# Antibody Fv changes against a bacterial endonuclease

Target, a bacterial endonuclease: MTGTVYLLHFDQPYRHARHYTGWTTNLGARLNEHATGHGARLLTVITEAGIGWRLARTWPGTRTRERRLKTQGGASRRCPLCGITPRHGVYQ

Starting Fv, numbered sequentially along each chain: VH: EVQLVESGGGLVQPGGSLRLSCAASGFTISKYAIHWVRQAPGKGLEWVGALYGSGTTDYNSNLKSRFTISRDTSKNTVYLQMNSLRAEDTAVYYCARAPYLYTNGTLAYWGQGTLVTVSS VL: DIQMTQSPSSLSASVGDRVTITCRASESVVVLLSWYQQKPGKAPKLLIYNANTLQSGVPSRFSGSGSGTDFTLTISSLQPEDFATYYCKQGLGLTLTFGQGTKVEIK

Computed backbone of the complex, before any changes:
Amino acid sequence: MTGTVYLLHFDQPYRHARHYTGWTTNLGARLNEHATGHGARLLTVITEAGIGWRLARTWPGTRTRERRLKTQGGASRRCPLCGITPRHGVYQ
Amino acid sequence: EVQLVESGGGLVQPGGSLRLSCAASGFTISKYAIHWVRQAPGKGLEWVGALYGSGTTDYNSNLKSRFTISRDTSKNTVYLQMNSLRAEDTAVYYCARAPYLYTNGTLAYWGQGTLVTVSS
Amino acid sequence: DIQMTQSPSSLSASVGDRVTITCRASESVVVLLSWYQQKPGKAPKLLIYNANTLQSGVPSRFSGSGSGTDFTLTISSLQPEDFATYYCKQGLGLTLTFGQGTKVEIK
Repeated sequence: MTGTVYLLHFDQPYRHARHYTGWTTNLGARLNEHATGHGARLLTVITEAGIGWRLARTWPGTRTRERRLKTQGGASRRCPLCGITPRHGVYQ
Repeated sequence: EVQLVESGGGLVQPGGSLRLSCAASGFTISKYAIHWVRQAPGKGLEWVGALYGSGTTDYNSNLKSRFTISRDTSKNTVYLQMNSLRAEDTAVYYCARAPYLYTNGTLAYWGQGTLVTVSS
Repeated sequence: DIQMTQSPSSLSASVGDRVTITCRASESVVVLLSWYQQKPGKAPKLLIYNANTLQSGVPSRFSGSGSGTDFTLTISSLQPEDFATYYCKQGLGLTLTFGQGTKVEIK
């Protein structure tokens, strides 16, 4: 089933996690579930820690794509809010 | 009841500085994102920036060199420090709160605003 | 920055009319679009968030639709208290941006 793969970005890390990758067929409803404590346990935990979060990116796809992205790791490289900082002096 | 009250607006000369306050009641500011939004007379709304529960900040890319958002949690108050003020900074300044720690800018609660006039 | 363009800039309507306001983003904002109502001298009031979710306490005559770049606010039967200016706002970009506003006036 095709839906939306999405990436959430935390405003600061919780332990070693800075992101959450998920899949849904209704992104607006799923974001509301996360926001109200009825979503993923990690989102409940970071909310209890006072850590804000936001939707950073989406891709079309199935749960297979979501699982592949989770297995690959490297969420920060896919997050536009994290961006890889250029080496010193690249743009003078 | 969730309430936000802005204060500290007034008349200031170009190049001057001003600090606005957003006093919150009915909730603890460290648990929510607080945003500043401004509106020049007769114009639309412009997002200024946000302070998140963690203490991190984001700013409108056009304003971030001159404006700083901070808080004093003991007073349950958020501040907007504005430096090097220009005529185009003349506006009503609102603070607003997101309904959750979800920070994509859903602004459910608003103060009444405070007017800043930068006279040339 | 993501630019938000509303159409129309203003409209005149009568009580009972169906009113439609559109908002276009310069790049996809997915569903991160909210709608606000503002009356003169007052702060904005949230109506719709995540494109189509009605805020608590907002009358059901208000509805939102769209995703990606094209969004619509609809008032199914305009009431006297609905004469106001309406703004859309995207929540995806690093800088959050509003549309320029749509003023709804009594005919």

Every structure here, and every gain, loss or tie in binding, was computed rather than measured.

## VH CDR loops and the target's D11 and R54

The first round combined VH K31->R and VH S54->R, and the binder was predicted to be tighter than the starting design. VH S54 had rested against target D11 and Q12. The longer arginine hydrogen-bonded to Q12 and the A49 backbone and reached G50 and I51. In CDR-H1, VH R31 brushed target T47 to A49, where lysine had made no steady contact. Either change could have helped, and the pair became the incumbent, the best design so far.

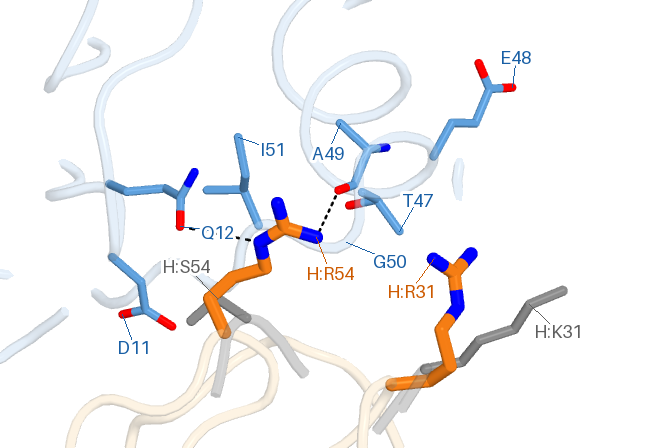
VH S54->R and K31->R beside target D11, Q12 and T47 to I51, with old side chains gray, new ones orange and target residues blue. Here and below, any dashes link polar atoms that lie close in one sampled model; some don't hold up in repeat predictions, and the text doesn't count them.

With VH Y52->E, T103->Y and N104->V in place, predicted engagement was far worse than the incumbent's. No reliable pose emerged. In CDR-H3, VH T103 and N104 had hydrogen-bonded to the target's W53 to L55 strand. A bulky ring and a nonpolar valine may have disrupted that fit.

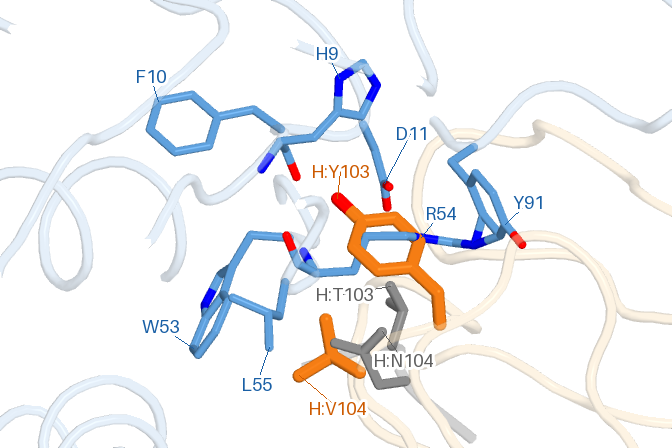
VH T103->Y and N104->V, laid onto the earlier pose, near target W53, R54 and L55.

Following VH Y52->H, VH R54->P and VL N50->Q, the binder was expected to hold less tightly. VH H52 gained a hydrogen bond to target R54, but the proline touched only D11 and Q12, giving up the arginine's hydrogen bonds. VL Q50 still bonded to target N32 but no longer lay against G28.

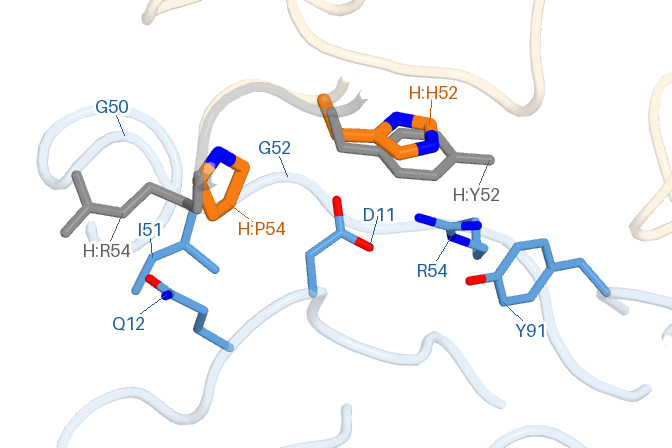
VH R54->P and Y52->H near target D11, Q12, G50 and R54.

The predicted affinity conferred by VH Y52->W, VH D58->E and VL G93->F trailed the incumbent's. VH W52 bonded to target D11, and the VL F93 backbone to target R54. However, the salt bridge from VH D58 to target R54 vanished. Glutamate kept the charge, but its extra length may have misplaced it.

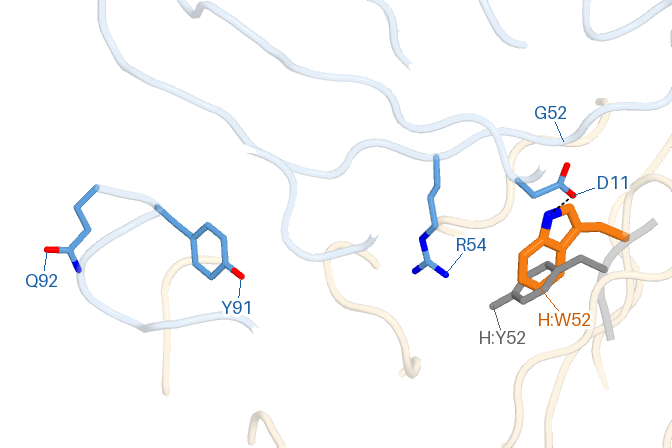
VH Y52->W near target D11, G52 and R54.

For VH R31->Y with VH R54->T, the prediction was a far looser binder. The tyrosine settled on target G50, the threonine reached only D11 and Q12, and the pose shifted. Both arginines went together, so their roles could not be separated.

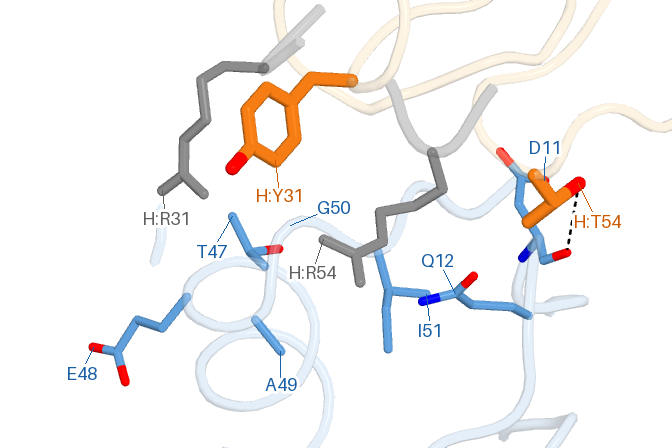
VH R54->T and R31->Y near target D11, Q12 and T47 to I51.

## CDR-H3 and the VL contacts

With VH Y100->R, VL N50->S and VL T53->S, the target was engaged less well in the model. Arginine kept the tyrosine's contacts with target A35 and T36, though the pose moved. The short VL serines largely withdrew from the helix bearing target G28 and N32, and the hydrogen bond to N32 was lost.

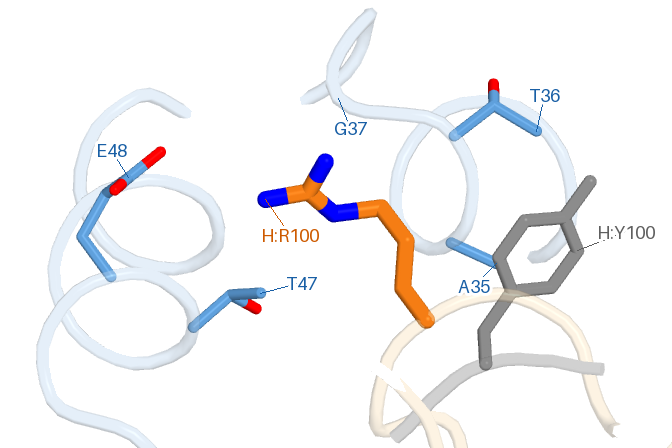
VH Y100->R near target A35 and T36.

After VH R54->S, L101->P and T103->G, the binder was predicted to hold more tightly, and it became the incumbent. The restored serine bonded to the target D11 backbone, so arginine was evidently dispensable there. VH P101 and G103 made fewer side-chain contacts than their predecessors, yet both kept backbone hydrogen bonds to target W53. Proline's rigidity and glycine's freedom may have suited the loop's shape, although the contacts alone did not explain the gain.

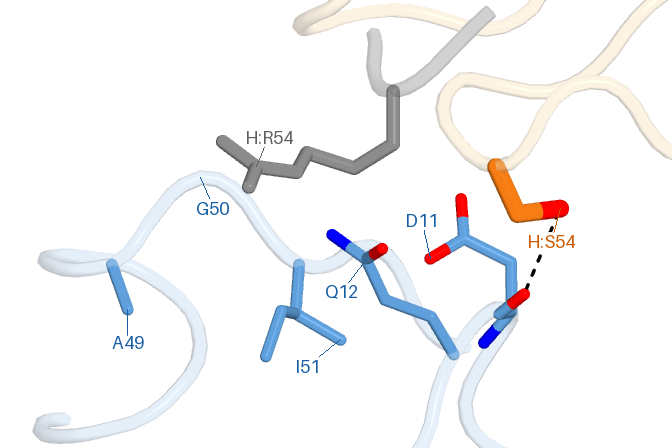
VH R54->S near target D11, Q12 and A49 to I51.

The computed affinity with VH Y102->E, VL V31->T and VL L94->I fell far below the incumbent's. The model found no dependable pose. VH Y102 had lain against target W53 and VL V31 against target L27, so the changes brought a charge and a hydroxyl to hydrophobic contacts, a plausible cost.

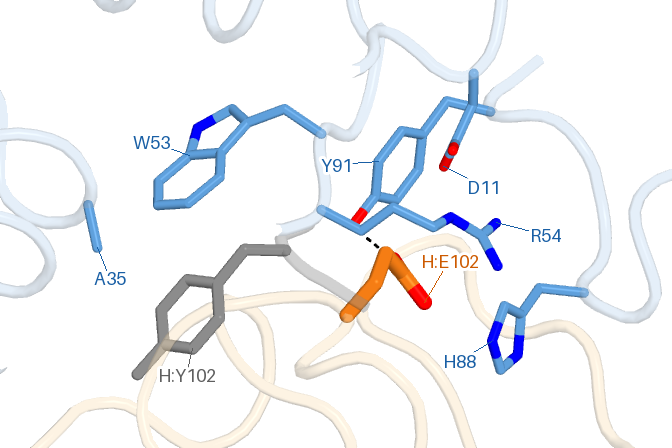
VH Y102->E near target D11, W53 and R54.

VH R31->P, VL V31->T and VL L94->V gave a binder predicted to be much looser. VH P31 touched target G50, VL V94 found I84, and VH Y100 gained a hold on T47. VL T31, however, lost target L27. Threonine matches valine in shape, but its polarity probably suited that leucine poorly.

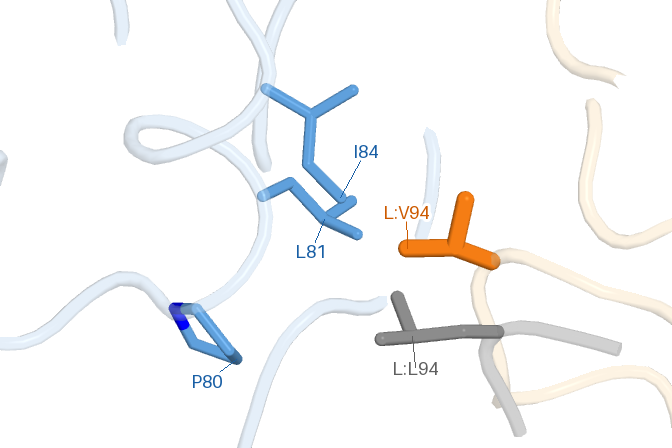
VL L94->V near target P80, L81 and I84.

With VH Y102->G, VL V30->T and VL T53->I, predicted engagement improved, giving a new incumbent. VL I53 reached target N32, which threonine had not, while VL Y49 and N50 gained hydrogen bonds to the same helix. VL T30 kept valine's contact with target T58. VH G102 only grazed target W53, and VH P101 lost its backbone bond there. Closer contact with the helix may have outweighed those losses.

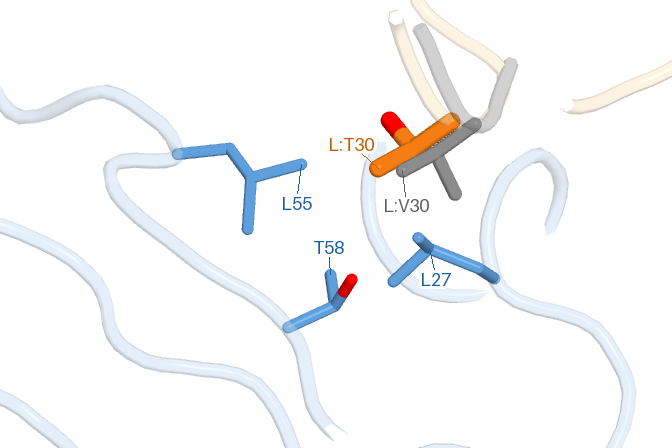
VL V30->T near target L27, L55 and T58.

Following VH Y100->W, VH G102->R and VL L92->I, far weaker binding was expected. No convincing pose remained. VH Y100 had sat on target A35, and G102 close to target D11, G52 and W53. Enlarging both may have crowded CDR-H3.

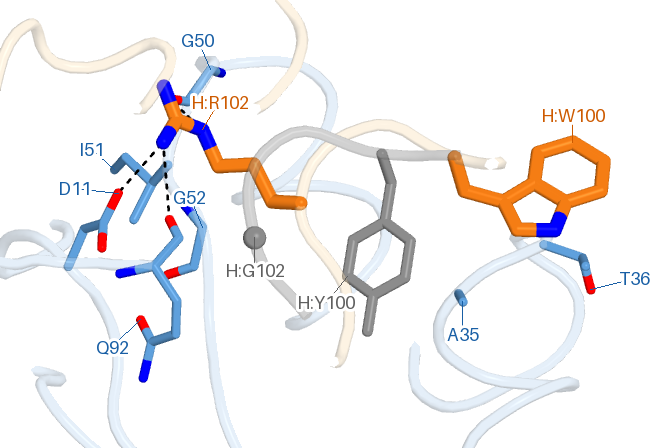
VH G102->R and Y100->W near target D11, A35, T36 and G52.

## Contacts along the target's helix and G50 loop

The modelled affinity from VH Y52->F, VL V31->L and VL Y49->N lagged far behind the incumbent's. Phenylalanine lacked the hydroxyl for VH Y52's hydrogen bond to target R54, and framework residue VL N49 lost the tyrosine's grip on target N32. The pose shifted, taking VH F52 to target G89 and VL L31 from L27 to R57, and other VL contacts fell away.

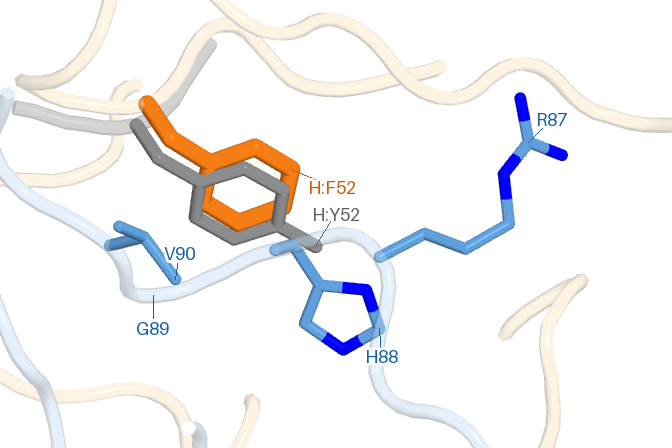
VH Y52->F, with the old binder laid onto the new pose, near target R87 to V90.

For VH R31->W, VH P101->N and VL N50->S, the model indicated a much looser binder. VH R31 had been bonding to the backbone of target T47 and E48, whereas tryptophan merely leaned on G50. VH N101 bonded to the G50 backbone but left T47 and I51, and VL S50 lost target G28.

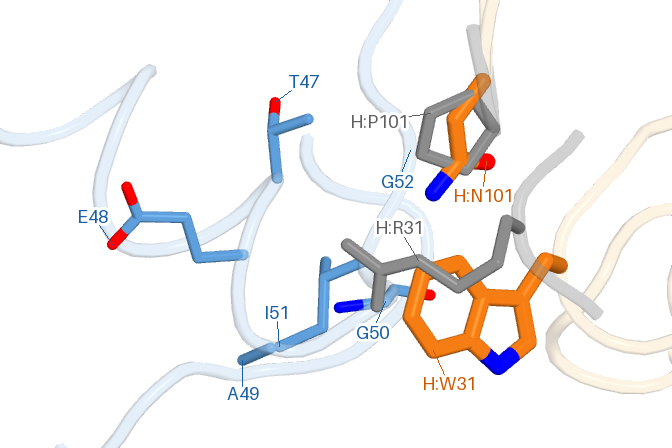
VH P101->N and R31->W near target T47 to G52.

With VH R31->W, Y100->N and G103->P, the target was predicted to be engaged far less well. The complex had no trustworthy pose. Proline has no backbone NH and restricts the chain, so it may have broken VH G103's pairing with target W53, though the other changes could also have contributed.

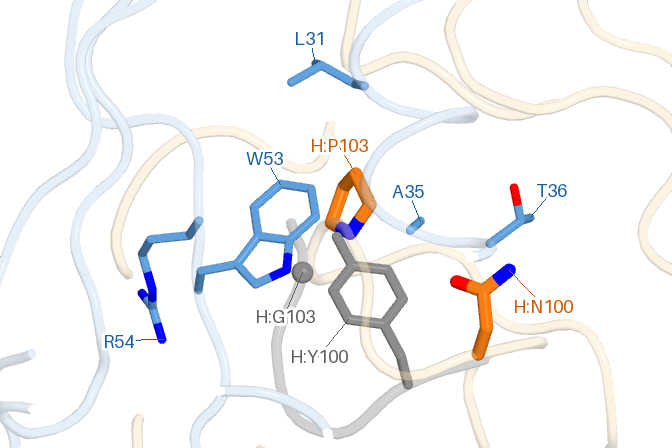
VH G103->P and Y100->N near target A35, T36, W53 and R54.

Following VH Y100->H and VL L92->W, the binder was expected to hold about as tightly as the incumbent, which stayed. Histidine kept target A35 and added W53. VL W92 pressed on target L55 and A56, which leucine had only skimmed, but VL T30 lost T58. The gains and loss may have cancelled.

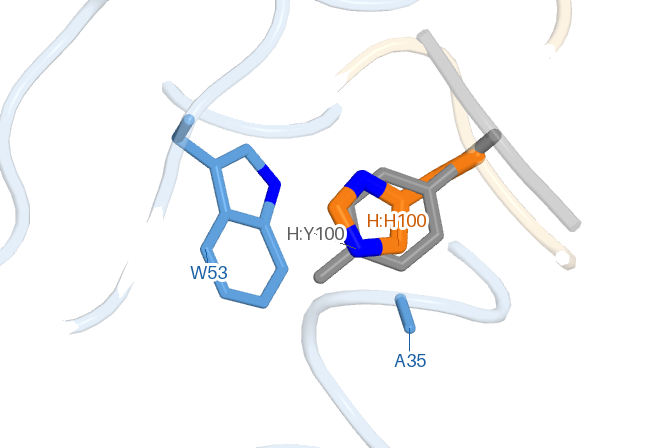
VH Y100->H beside target A35 and W53.

The predicted affinity conferred by VH G53->L, VH Y100->H and VL Y49->F exceeded the incumbent's, and all were kept. Glycine had scarcely met target G50, whereas leucine lay across G50, I51 and G52, with its backbone bonding to D11. VH H100 touched target A35 and T36, and VL F49 stayed against N32 without the hydrogen bond. Histidine had brought no net gain alongside VL W92, so the leucine's new packing was a plausible, though unisolated, cause.

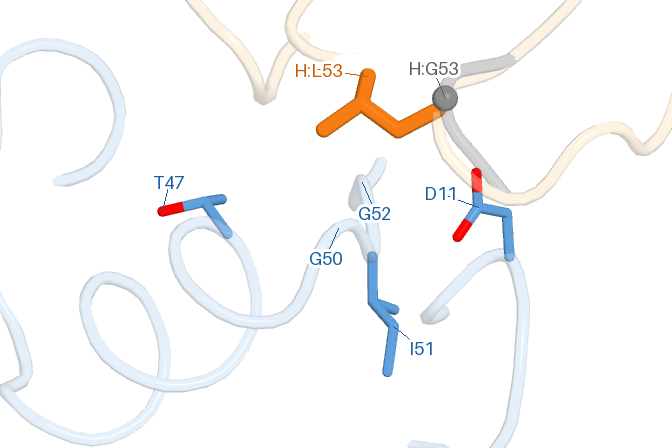
VH G53->L near target D11 and G50 to G52.

## The resulting interface

That design was the best overall, predicted to bind far better than the start. It carried VH K31->R, G53->L, Y100->H, L101->P, Y102->G and T103->G, with VL V30->T, Y49->F and T53->I.

Its sequence: VH: EVQLVESGGGLVQPGGSLRLSCAASGFTISRYAIHWVRQAPGKGLEWVGALYLSGTTDYNSNLKSRFTISRDTSKNTVYLQMNSLRAEDTAVYYCARAPHPGGNGTLAYWGQGTLVTVSS VL: DIQMTQSPSSLSASVGDRVTITCRASESVTVLLSWYQQKPGKAPKLLIFNANILQSGVPSRFSGSGSGTDFTLTISSLQPEDFATYYCKQGLGLTLTFGQGTKVEIK

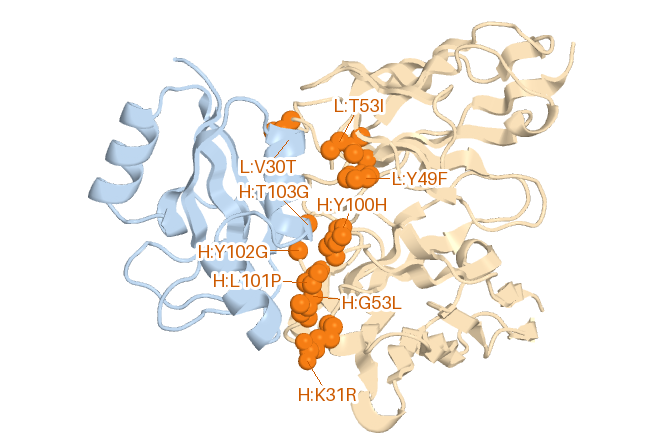
The whole final complex, target pale blue and binder pale orange, with side chains that differ from the start as orange spheres.

Because changes always came in groups, preferences at single positions remain inferences. Along the target's W53 to L55 strand, the predictions favor backbone pairing from glycine at VH 103 and a hydrogen-bonding asparagine at VH 104. They favor holding target R54 between VH Y52 and the short acidic VH D58. The target's D11 and G50 loops suit a small polar VH S54 beside a hydrophobic VH L53. VH P101 covers target T47, and a modest ring at VH 100 covers A35 and T36.

On the VL side, the predictions favor valine at 31 against target L27, leucine at 32 against L55, and asparagine at 50 for the G28 backbone. Target N32 is best flanked by an aromatic ring at VL 49 and isoleucine at VL 53.

They disfavor charge at VH 102, tyrosine or proline at VH 103, and shortened side chains at VL 49 or 50. Every variant that replaced VH R31, VH Y52 or VL V31 was also predicted to bind worse, even when it made new contacts.